# Designing a minibinder against RsfS

The target is ribosomal silencing factor RsfS from Planctomycetaceae.

Target sequence: MTNATQTRVSKTDGQVTAIRSEAVVQRALENACRIANVCDEYRGLDTVVLDLTQVTPLFDYFVVTTGKSRRQLHAIADHSDDAMRDVGSQRRSTSGYETEWVCQDYGDVVLHVFSPDARNLYDLENLWADAPRVDWQAAVNNA

Starting minibinder: MSEEEVLEISREIHDIIMEMYMMVRRNGNKKGLKRVKKINKKFQESDDKLGVLKEAKAFMEELEAQ

Structure prediction before any mutation:
């Protein structure tokens, strides 16, 4: 068994029942809030943080936000990447950078930046309706 | 099954679910939307990831045949 990330381990194989360690989950939460703060700083609208830690082994948090223009979608994505790089979190992939739905995957956290029309069309939060929302502003303010 | 294999299967399931979700949202396919959400809930709750993968692939084939 490899425990290189200490996340994304599921109970499916029966040998590892690891719930993500509290420290790993806390770091993922800090990163999600860091990205949410960037979204707010660059005037992203309707920013939400979805807590996936109890619903899937693949990701800990989604950060979802809305940008009104392609320039703003790119600014949010680029500056989120800068902030994550500053804390040593390397981007695994980016998809849709030139589209109405930019997806930046960091492993533990995934940033979703939508245009308003794409936000409404796909309604990504509805697919994950059972995921609790994180009060990311309270977490950032108390840091 | 190793944890690496579980993660690989889970990523494949997730990718298929996301692709189906995009298709049913874009087409206004309400019946398909209900089915995709049901499959995603099974993905969240089931230890039988291979069964979920099989179900997701089968539904993707149904959607592609439309």
């Amino acid at each position: 068994m490899t425990n290189a990330t200490q996340t994304r381990v599921s109970k499916t194989d029966g040998q590892v029942t690891a719930i993500r360690s509290e420290a790993v989950v806390q770091r993922a939460l800090e990163n999600a809030c860091r990205i949410a703060n960037v979204c707010d700083e660059y005037r992203g609208l309707d920013t939400v943080v979805l807590d996936l830690t109890q619903v899937t082994p693949l990701f800990d948090y989604f950060v979802v936000t809305t940008g009104k223009s392609r320039r703003q979608l790119h600014a949010i994505a680029d500056h989120s990447d800068d902030a994550m790089r500053d804390v040593g979190s390397q981007r695994r992939s980016t998809s849709g950078y030139e589209t109405e739905w930019v997806c930046q995957d960091y492993g533990d956290v995934v940033l979703h930046v939508f245009s308003p029309d794409a936000r409404n069309l796909y309604d990504l939060e509805n697919l994950w309706a059972d995921a609790p929302r994180v009060d990311w502003q309270a977490a950032v303010n108390n840091a | 099954m190793s944890e690496e294999e579980v993660l690989e299967i889970s990523r494949e399931i997730h990718d298929i679910i996301m692709e189906m979700y995009m298709m049913v949202r874009r087409n206004g396919n309400k019946k398909g939307l209900k089915r995709v959400k049901k499959i995603n809930k099974k993905f969240q709750e089931s230890d039988d990831k291979l069964g979920v993968l099989k179900e997701a692939k089968a539904f993707m084939e149904e959607l592609e045949a439309q």

Every structure and outcome here is computed, by comparing predicted interfaces, and none is measured.

## Variant 1

Q: What follows from Val6→Asn, Tyr21→Val and Met22→Asp in the binder's first helix?

A: The variant is far less likely to bind, by the model, and finds no reliable pose. Tyr21 had hydrogen-bonded to the backbone of target Tyr122 and Asp123, and Met22 had rested against target Trp101 and Tyr122. Valine cannot make those bonds, and aspartate probably suits an aromatic surface poorly. The starting design remains the incumbent, the best so far.

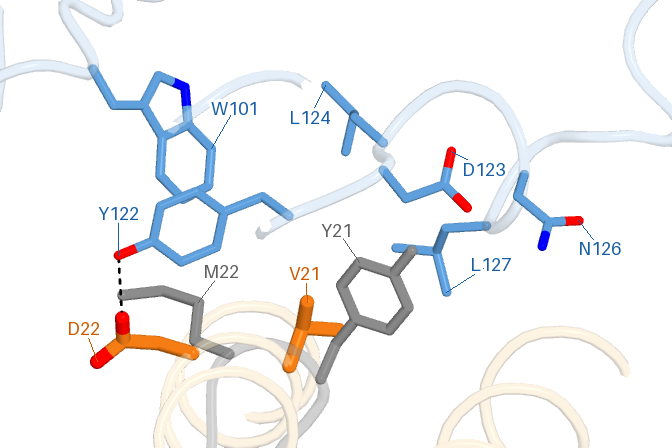
Tyr21→Val and Met22→Asp near target Trp101, Tyr122 and Leu127, with old side chains gray, new ones orange and target residues blue. These views use one predicted model apiece and draw its polar contacts as dashes; the description keeps to bonds found in a majority of the models.

## Variant 2

Q: How does the binder fare with Glu4→Ile in helix 1, plus Lys37→Arg and Lys41→Arg in helix 2?

A: Binding becomes less likely in the model. Ile4 finds target Val9 and Val16, and Arg41 preserves the salt bridge to target Asp130. Arg37, however, loses lysine's hydrogen bond to target Asn126, so keeping the charge need not keep the contact. The incumbent stays.

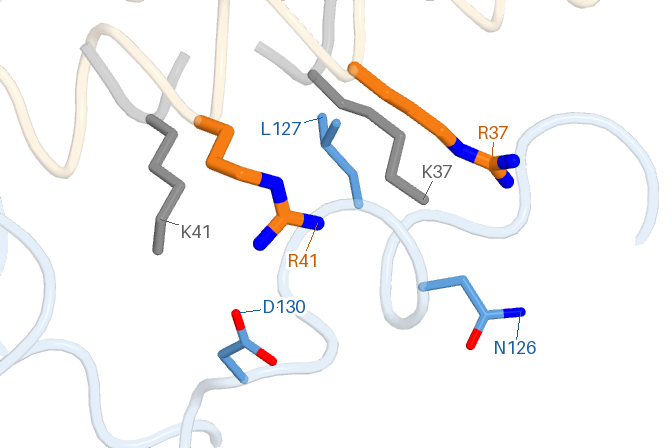
Lys37→Arg and Lys41→Arg beside target Asn126, Leu127 and Asp130.

## Variant 3

Q: What about Leu7→Trp and Arg25→Tyr in helix 1, with Asn40→Trp in helix 2?

A: The model finds this variant far less likely to bind and cannot place it with confidence. Arg25 and Asn40 had hydrogen-bonded to the target backbone at Leu121 and Leu127, respectively. Bulky rings may fit these polar roles badly, though no single replacement can be blamed. None is kept.

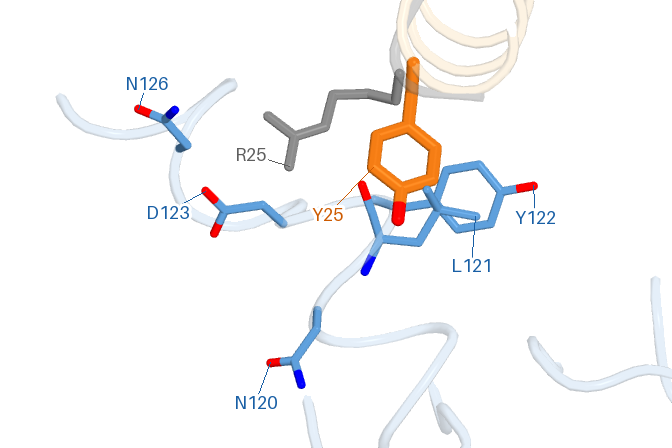
Arg25→Tyr near target Leu121 and Tyr122, with the variant laid onto the earlier pose.

## Variant 4

Q: Does Ser10→Gln, alone in helix 1, make a difference?

A: The predicted likelihood of binding is about the same. Serine and glutamine both lie against target Leu58, and the longer polar side chain finds no additional partner. The incumbent keeps Ser10.

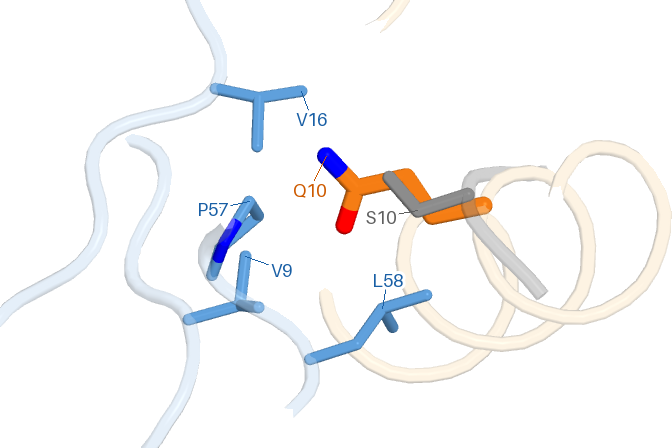
Ser10→Gln beside target Pro57 and Leu58.

## Variant 5

Q: Suppose Ser10→Met and Arg11→Gln in helix 1 accompany Lys54→Glu in helix 3?

A: This variant is more likely to bind, by the model. Met10 extends the nonpolar contact from target Leu58 to Pro57. Gln11 only grazes Leu58, but removes a positive charge that sat near target Arg92. Position 54 has no lasting target contact either way. Better packing and less repulsion could both contribute, and all three replacements enter the new incumbent.

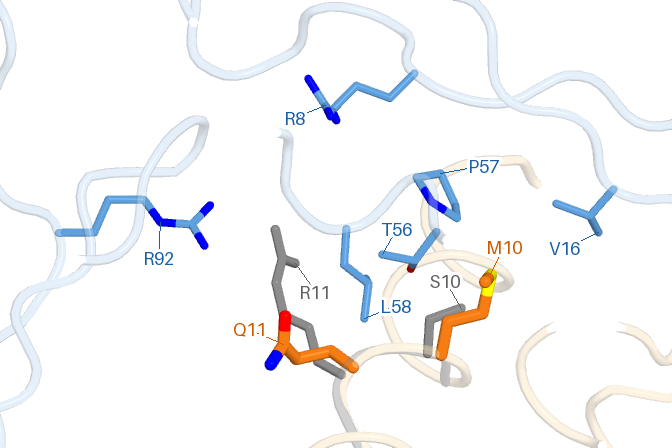
Ser10→Met and Arg11→Gln near target Pro57, Leu58 and Arg92.

## Variant 6

Q: What comes of Gln11→Glu in helix 1, Lys37→Glu in helix 2 and Asp47→Met in a binder loop?

A: Modelled binding is far less likely. Glu11 forms a salt bridge with target Arg92, Glu37 meets target Leu127, and Met47 trades a hydrogen bond with target Gln15 for contact with Val16. But the pose shifts, and binder Tyr21 and Arg26 stop packing against target Tyr122. The new salt bridge evidently cannot offset the other changes, and the incumbent stands.

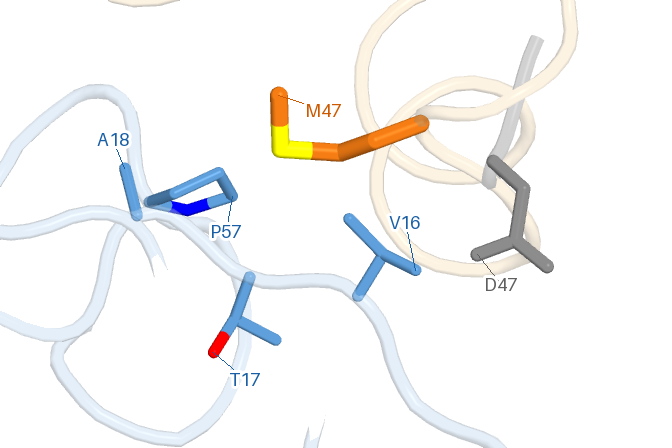
Asp47→Met near target Val16, with the old binder laid onto the new pose.

## Variant 7

Q: Where do Glu3→Lys, His14→Asn and Arg26→Phe, spread along helix 1, take the design?

A: They leave it far less likely to bind, by the model. His14 had nestled against target Leu58, Phe59 and Trp128, whereas Asn14 reaches only Leu58. Phe26 lacks arginine's hydrogen bond to target Tyr122, and Lys3 gives up one to target Thr7. The damage may be shared, and the variant is set aside.

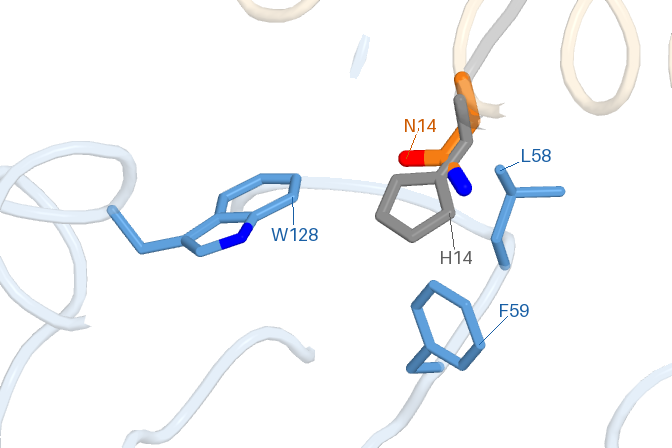
His14→Asn against target Leu58, Phe59 and Trp128.

## Variant 8

Q: What does an aromatic ring do in helix 1, through Met10→Tyr?

A: By the model, binding is about as likely as before. Tyr10 covers target Pro57 and Leu58 just as methionine does, suggesting that this site has room for a ring but no particular need of one. Met10 stays.

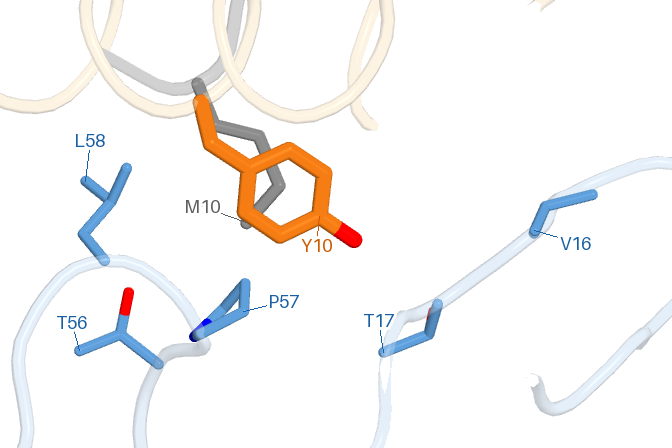
Met10→Tyr beside target Pro57 and Leu58.

## Variant 9

Q: How do Val6→Thr and Tyr21→His in helix 1 work with Asp47→Pro in the loop?

A: The modelled chance of binding hardly moves. His21 retains the hydrogen bond to target Tyr122's backbone and the contact with Leu127, so a smaller ring seems able to do tyrosine's main work. Thr6 adds contact with target Val9, while Pro47 touches target Gln15 without aspartate's hydrogen bond. The incumbent is unchanged.

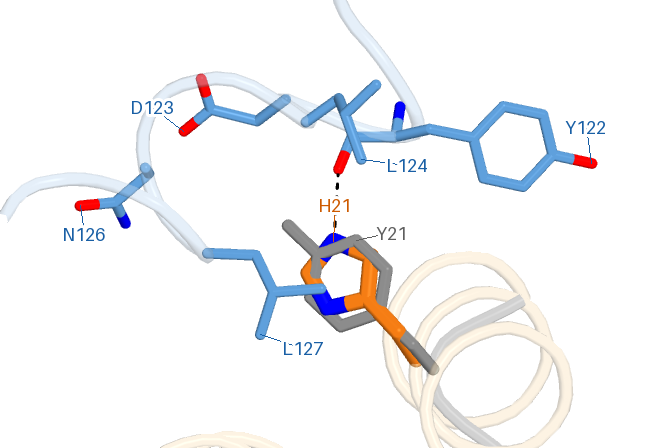
Tyr21→His near target Tyr122, Asp123 and Leu127.

## Variant 10

Q: What is the effect of His14→Ala by itself, in the middle of helix 1?

A: The variant is far less likely to bind, according to the model. Alanine scarcely reaches target Leu58 and loses Phe59 and Trp128 altogether. This lone replacement shows that position 14 matters, probably because the histidine ring fills space against those hydrophobic residues. His14 is retained.

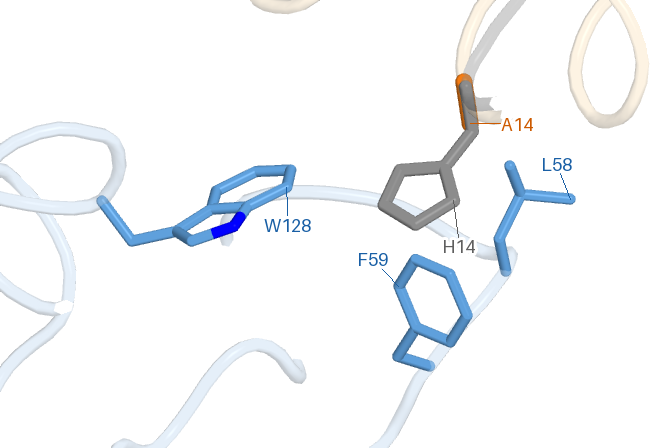
His14→Ala facing target Leu58, Phe59 and Trp128.

## Variant 11

Q: What if Met10→Ser and Arg26→Asp in helix 1 join Asn40→Leu in helix 2?

A: Predicted binding becomes far less likely. The binder adopts a different pose, in which neither Ser10 nor Asp26 holds onto the target. Leu40 still touches target Leu127, but its hydrocarbon side chain cannot reproduce asparagine's hydrogen bond to that backbone. The incumbent carries on.

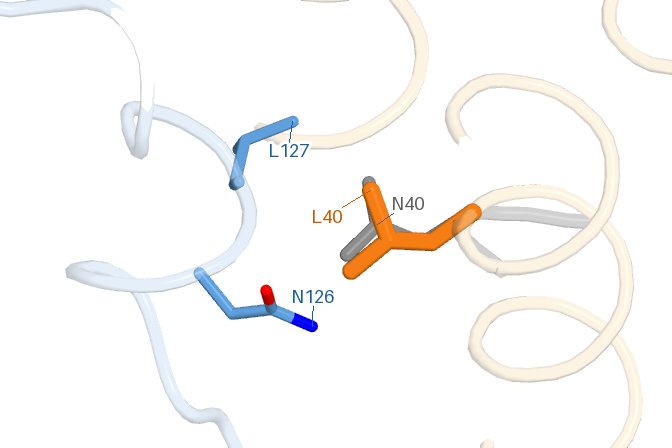
Asn40→Leu near target Asn126 and Leu127, with the old binder laid onto the new pose.

## Variant 12

Q: How does the model respond to Arg25→Met alone in helix 1?

A: It judges binding far less likely and offers no dependable pose. Arg25 had lain against target Tyr122 while donating a hydrogen bond to the backbone of Leu121. Methionine is also long and flexible but lacks the charged, hydrogen-bonding tip, which therefore seems to be what counts. Arg25 stays.

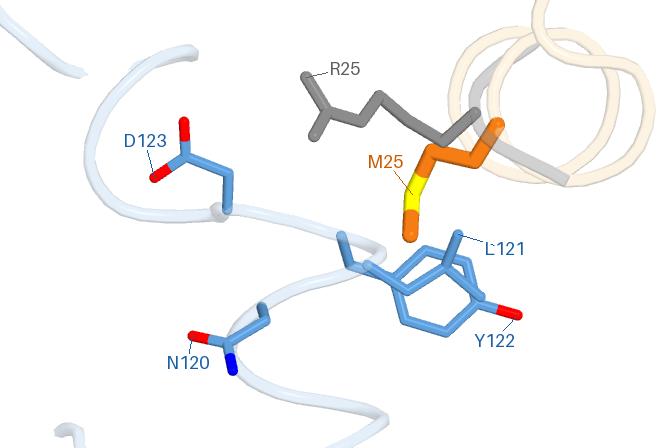
Arg25→Met near target Leu121 and Tyr122, with the variant laid onto the earlier pose.

## Variant 13

Q: What do Val6→Leu and Met18→Tyr in helix 1 bring, together with Asp47→Glu in the loop?

A: This combination is less likely to bind, by the model. Leu6 and Glu47 keep their predecessors' target partners. Tyr18 keeps target Trp101 but exchanges Leu127 for His112 and Leu124, while binder His14 loses target Trp128. The rigid ring may disturb its neighbor's fit. Nothing is carried forward.

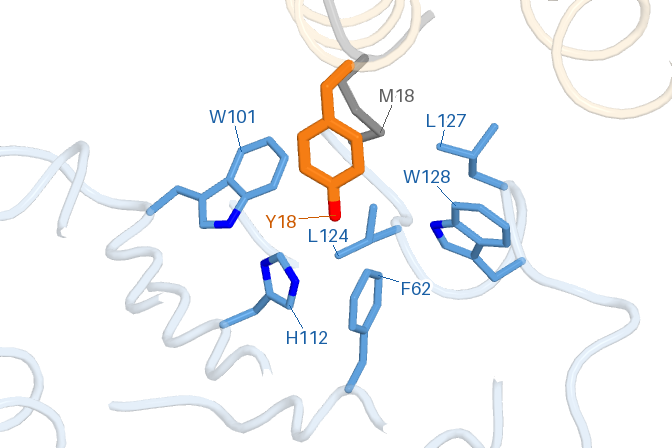
Met18→Tyr among target Trp101, His112, Leu124 and Leu127.

## Variant 14

Q: What results from Met1→Glu at the binder's tip, Arg25→Ile in helix 1 and Asp47→Ser in the loop?

A: Binding is far less likely in the prediction. Ile25 touches target Trp101, Ala118, Leu121 and Tyr122 but cannot hydrogen-bond as arginine did. The pose shifts, binder Tyr21 loses its bond to target Tyr122, and Ser47 lacks the one to target Gln15. Nonpolar contact again seems a poor substitute at position 25, and the incumbent holds.

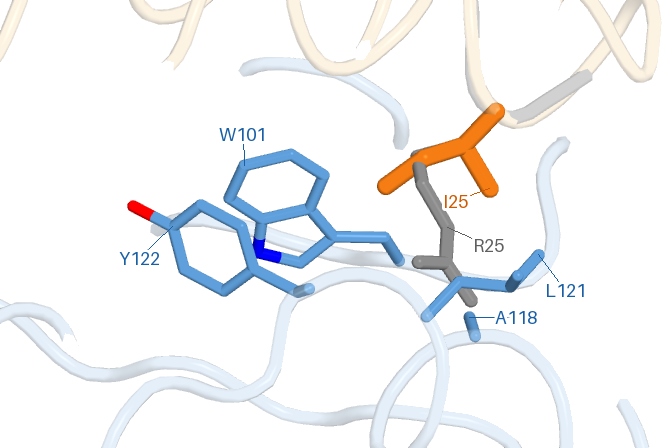
Arg25→Ile near target Trp101, Leu121 and Tyr122, with the old binder laid onto the new pose.

## Variant 15

Q: How does helix 1 take Leu7→Lys, Met22→Phe and Arg26→Tyr?

A: The model makes this variant far less likely to bind. Phe22 keeps methionine's partners, target Trp101 and Tyr122. Tyr26 merely brushes Tyr122, without arginine's hydrogen bond, and Lys7 leaves target Val9. Losing Arg26 is a plausible cause, though it is not isolated. All three are dropped.

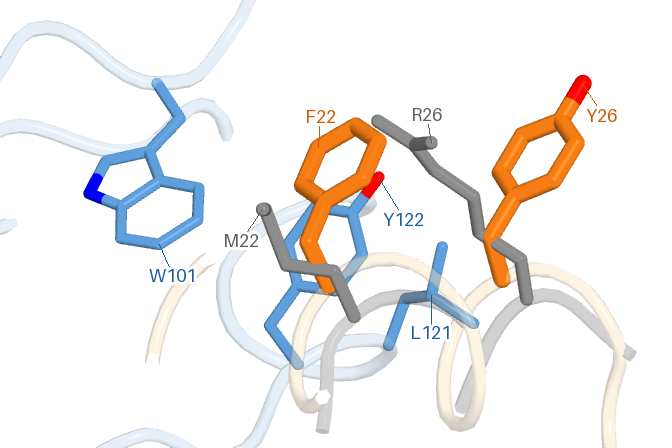
Met22→Phe and Arg26→Tyr beside target Trp101, Leu121 and Tyr122.

## Variant 16

Q: What happens with Tyr21→Trp as the only replacement in helix 1?

A: Binding is more likely, by the model. Trp21 keeps the hydrogen bond to target Tyr122's backbone, gives up the one to Asp123, and lies against Asn126 and Leu127. Binder Ile17 now reaches target Leu127 too. The indole probably suits this site by pairing a broad surface with a hydrogen-bond donor. This variant becomes the incumbent.

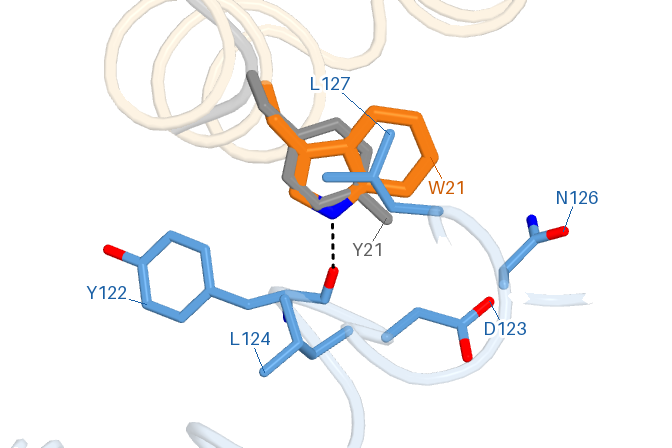
Tyr21→Trp near target Tyr122, Asn126 and Leu127.

## Variant 17

Q: What about Asp15→Tyr in helix 1, with Leu33→Ala and Phe43→Asn in helix 2?

A: The design is predicted to be more likely to bind. Positions 15 and 33 have no steady target partner before or after, and Asn43 makes less contact with target Leu58 than phenylalanine did. Elsewhere, binder Leu7 gains target Pro57 while binder Glu3 loses target Thr7 and Val9. These contacts do not explain the gain. All three replacements pass into the new incumbent.

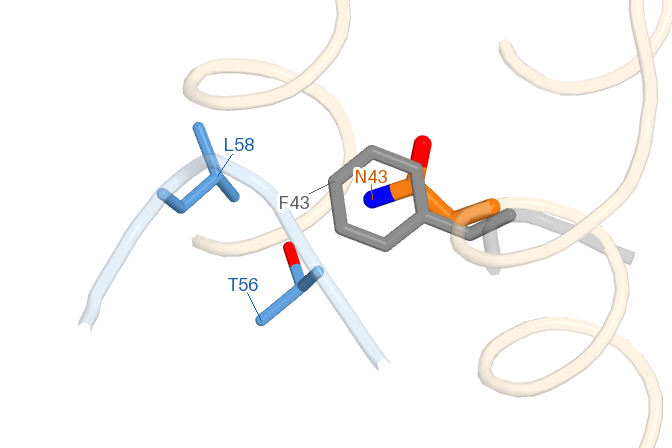
Phe43→Asn beside target Thr56 and Leu58.

## Variant 18

Q: Where do Trp21→Ile and Arg25→Thr in helix 1 lead, combined with Lys41→Arg in helix 2?

A: The variant is far less likely to bind, by the model, and its placement is uncertain. Trp21 and Arg25 had together hydrogen-bonded to the target backbone from Asn120 to Tyr122. Isoleucine has no side-chain donor, and threonine is probably too short. Arg41 kept its salt bridge in variant 2, making it a weaker suspect. The incumbent remains.

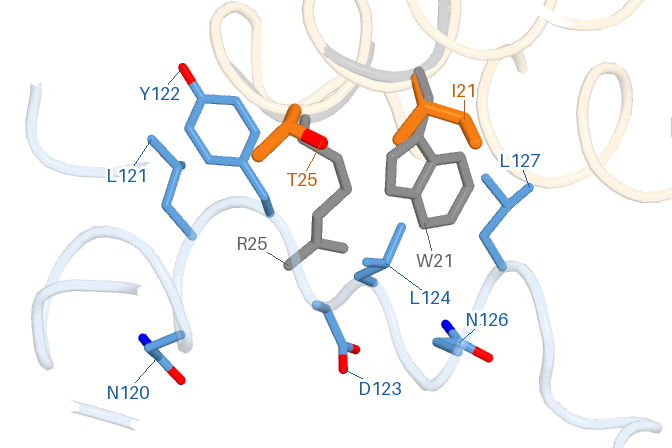
Trp21→Ile and Arg25→Thr near target Asn120, Leu121 and Tyr122, with the variant laid onto the earlier pose.

## Variant 19

Q: What follows from Met18→Phe and Arg26→His in helix 1, plus Lys49→Arg in helix 3?

A: The computed likelihood of binding falls sharply. Phe18 sits among target Phe59, Phe62, Trp101, His112, Leu124 and Trp128, but in a different pose. His26 loses arginine's hold on target Tyr122, and position 49 stays clear of the target. Extensive packing by one residue need not improve the whole interface, and the incumbent is kept.

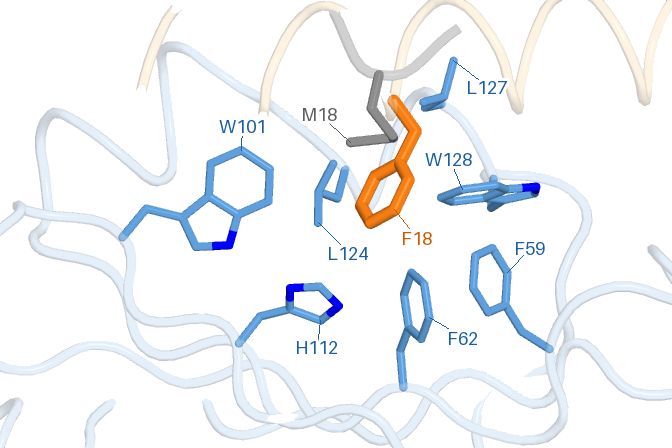
Met18→Phe among target Phe59, Phe62, Trp101 and Trp128.

## What RsfS wants from a binder

Variant 17 is the best design overall. By the model, it is far more likely to bind than the start, and its interface is confidently predicted.

Final sequence: MSEEEVLEIMQEIHYIIMEMWMMVRRNGNKKGAKRVKKINKKNQESDDKLGVLEEAKAFMEELEAQ

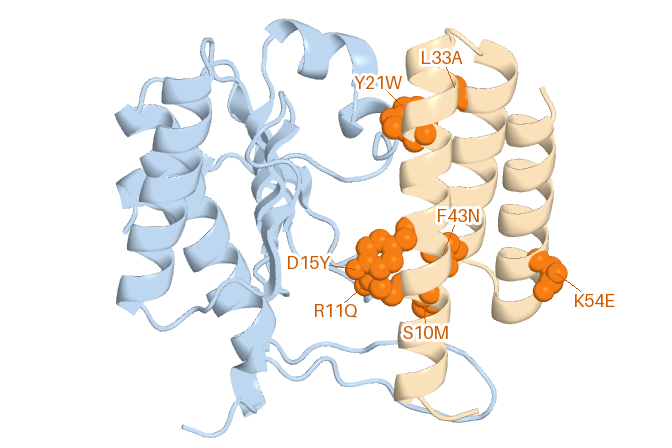
The final complex, with the target pale blue, the binder pale orange and side chains that differ from the start as orange spheres.

The predictions favor a binder whose first helix combines hydrophobic packing with hydrogen bonds to the target backbone. Single replacements give the firmest evidence: His14 against target Leu58, Phe59 and Trp128; Trp21 bonding to target Tyr122's backbone and covering Leu127; and Arg25 reaching the target backbone at Asn120 and Leu121.

Grouped replacements suggest keeping flexible methionines at binder positions 18 and 22 against target Trp101, Arg26 on target Tyr122, and neutral Gln11 near target Arg92. Methionine or tyrosine serves at position 10, over target Pro57 and Leu58. From helix 2, Lys37, Asn40 and Lys41 supply polar links to target Asn126, the Leu127 backbone and Asp130.

The predictions argue against shrinking His14 or making position 25 nonpolar and, less conclusively, against branched aliphatic residues at 21, rings at 18 and replacing Arg26. Above all, they disfavor gaining a local contact at the cost of the established pose and its hydrogen bonds.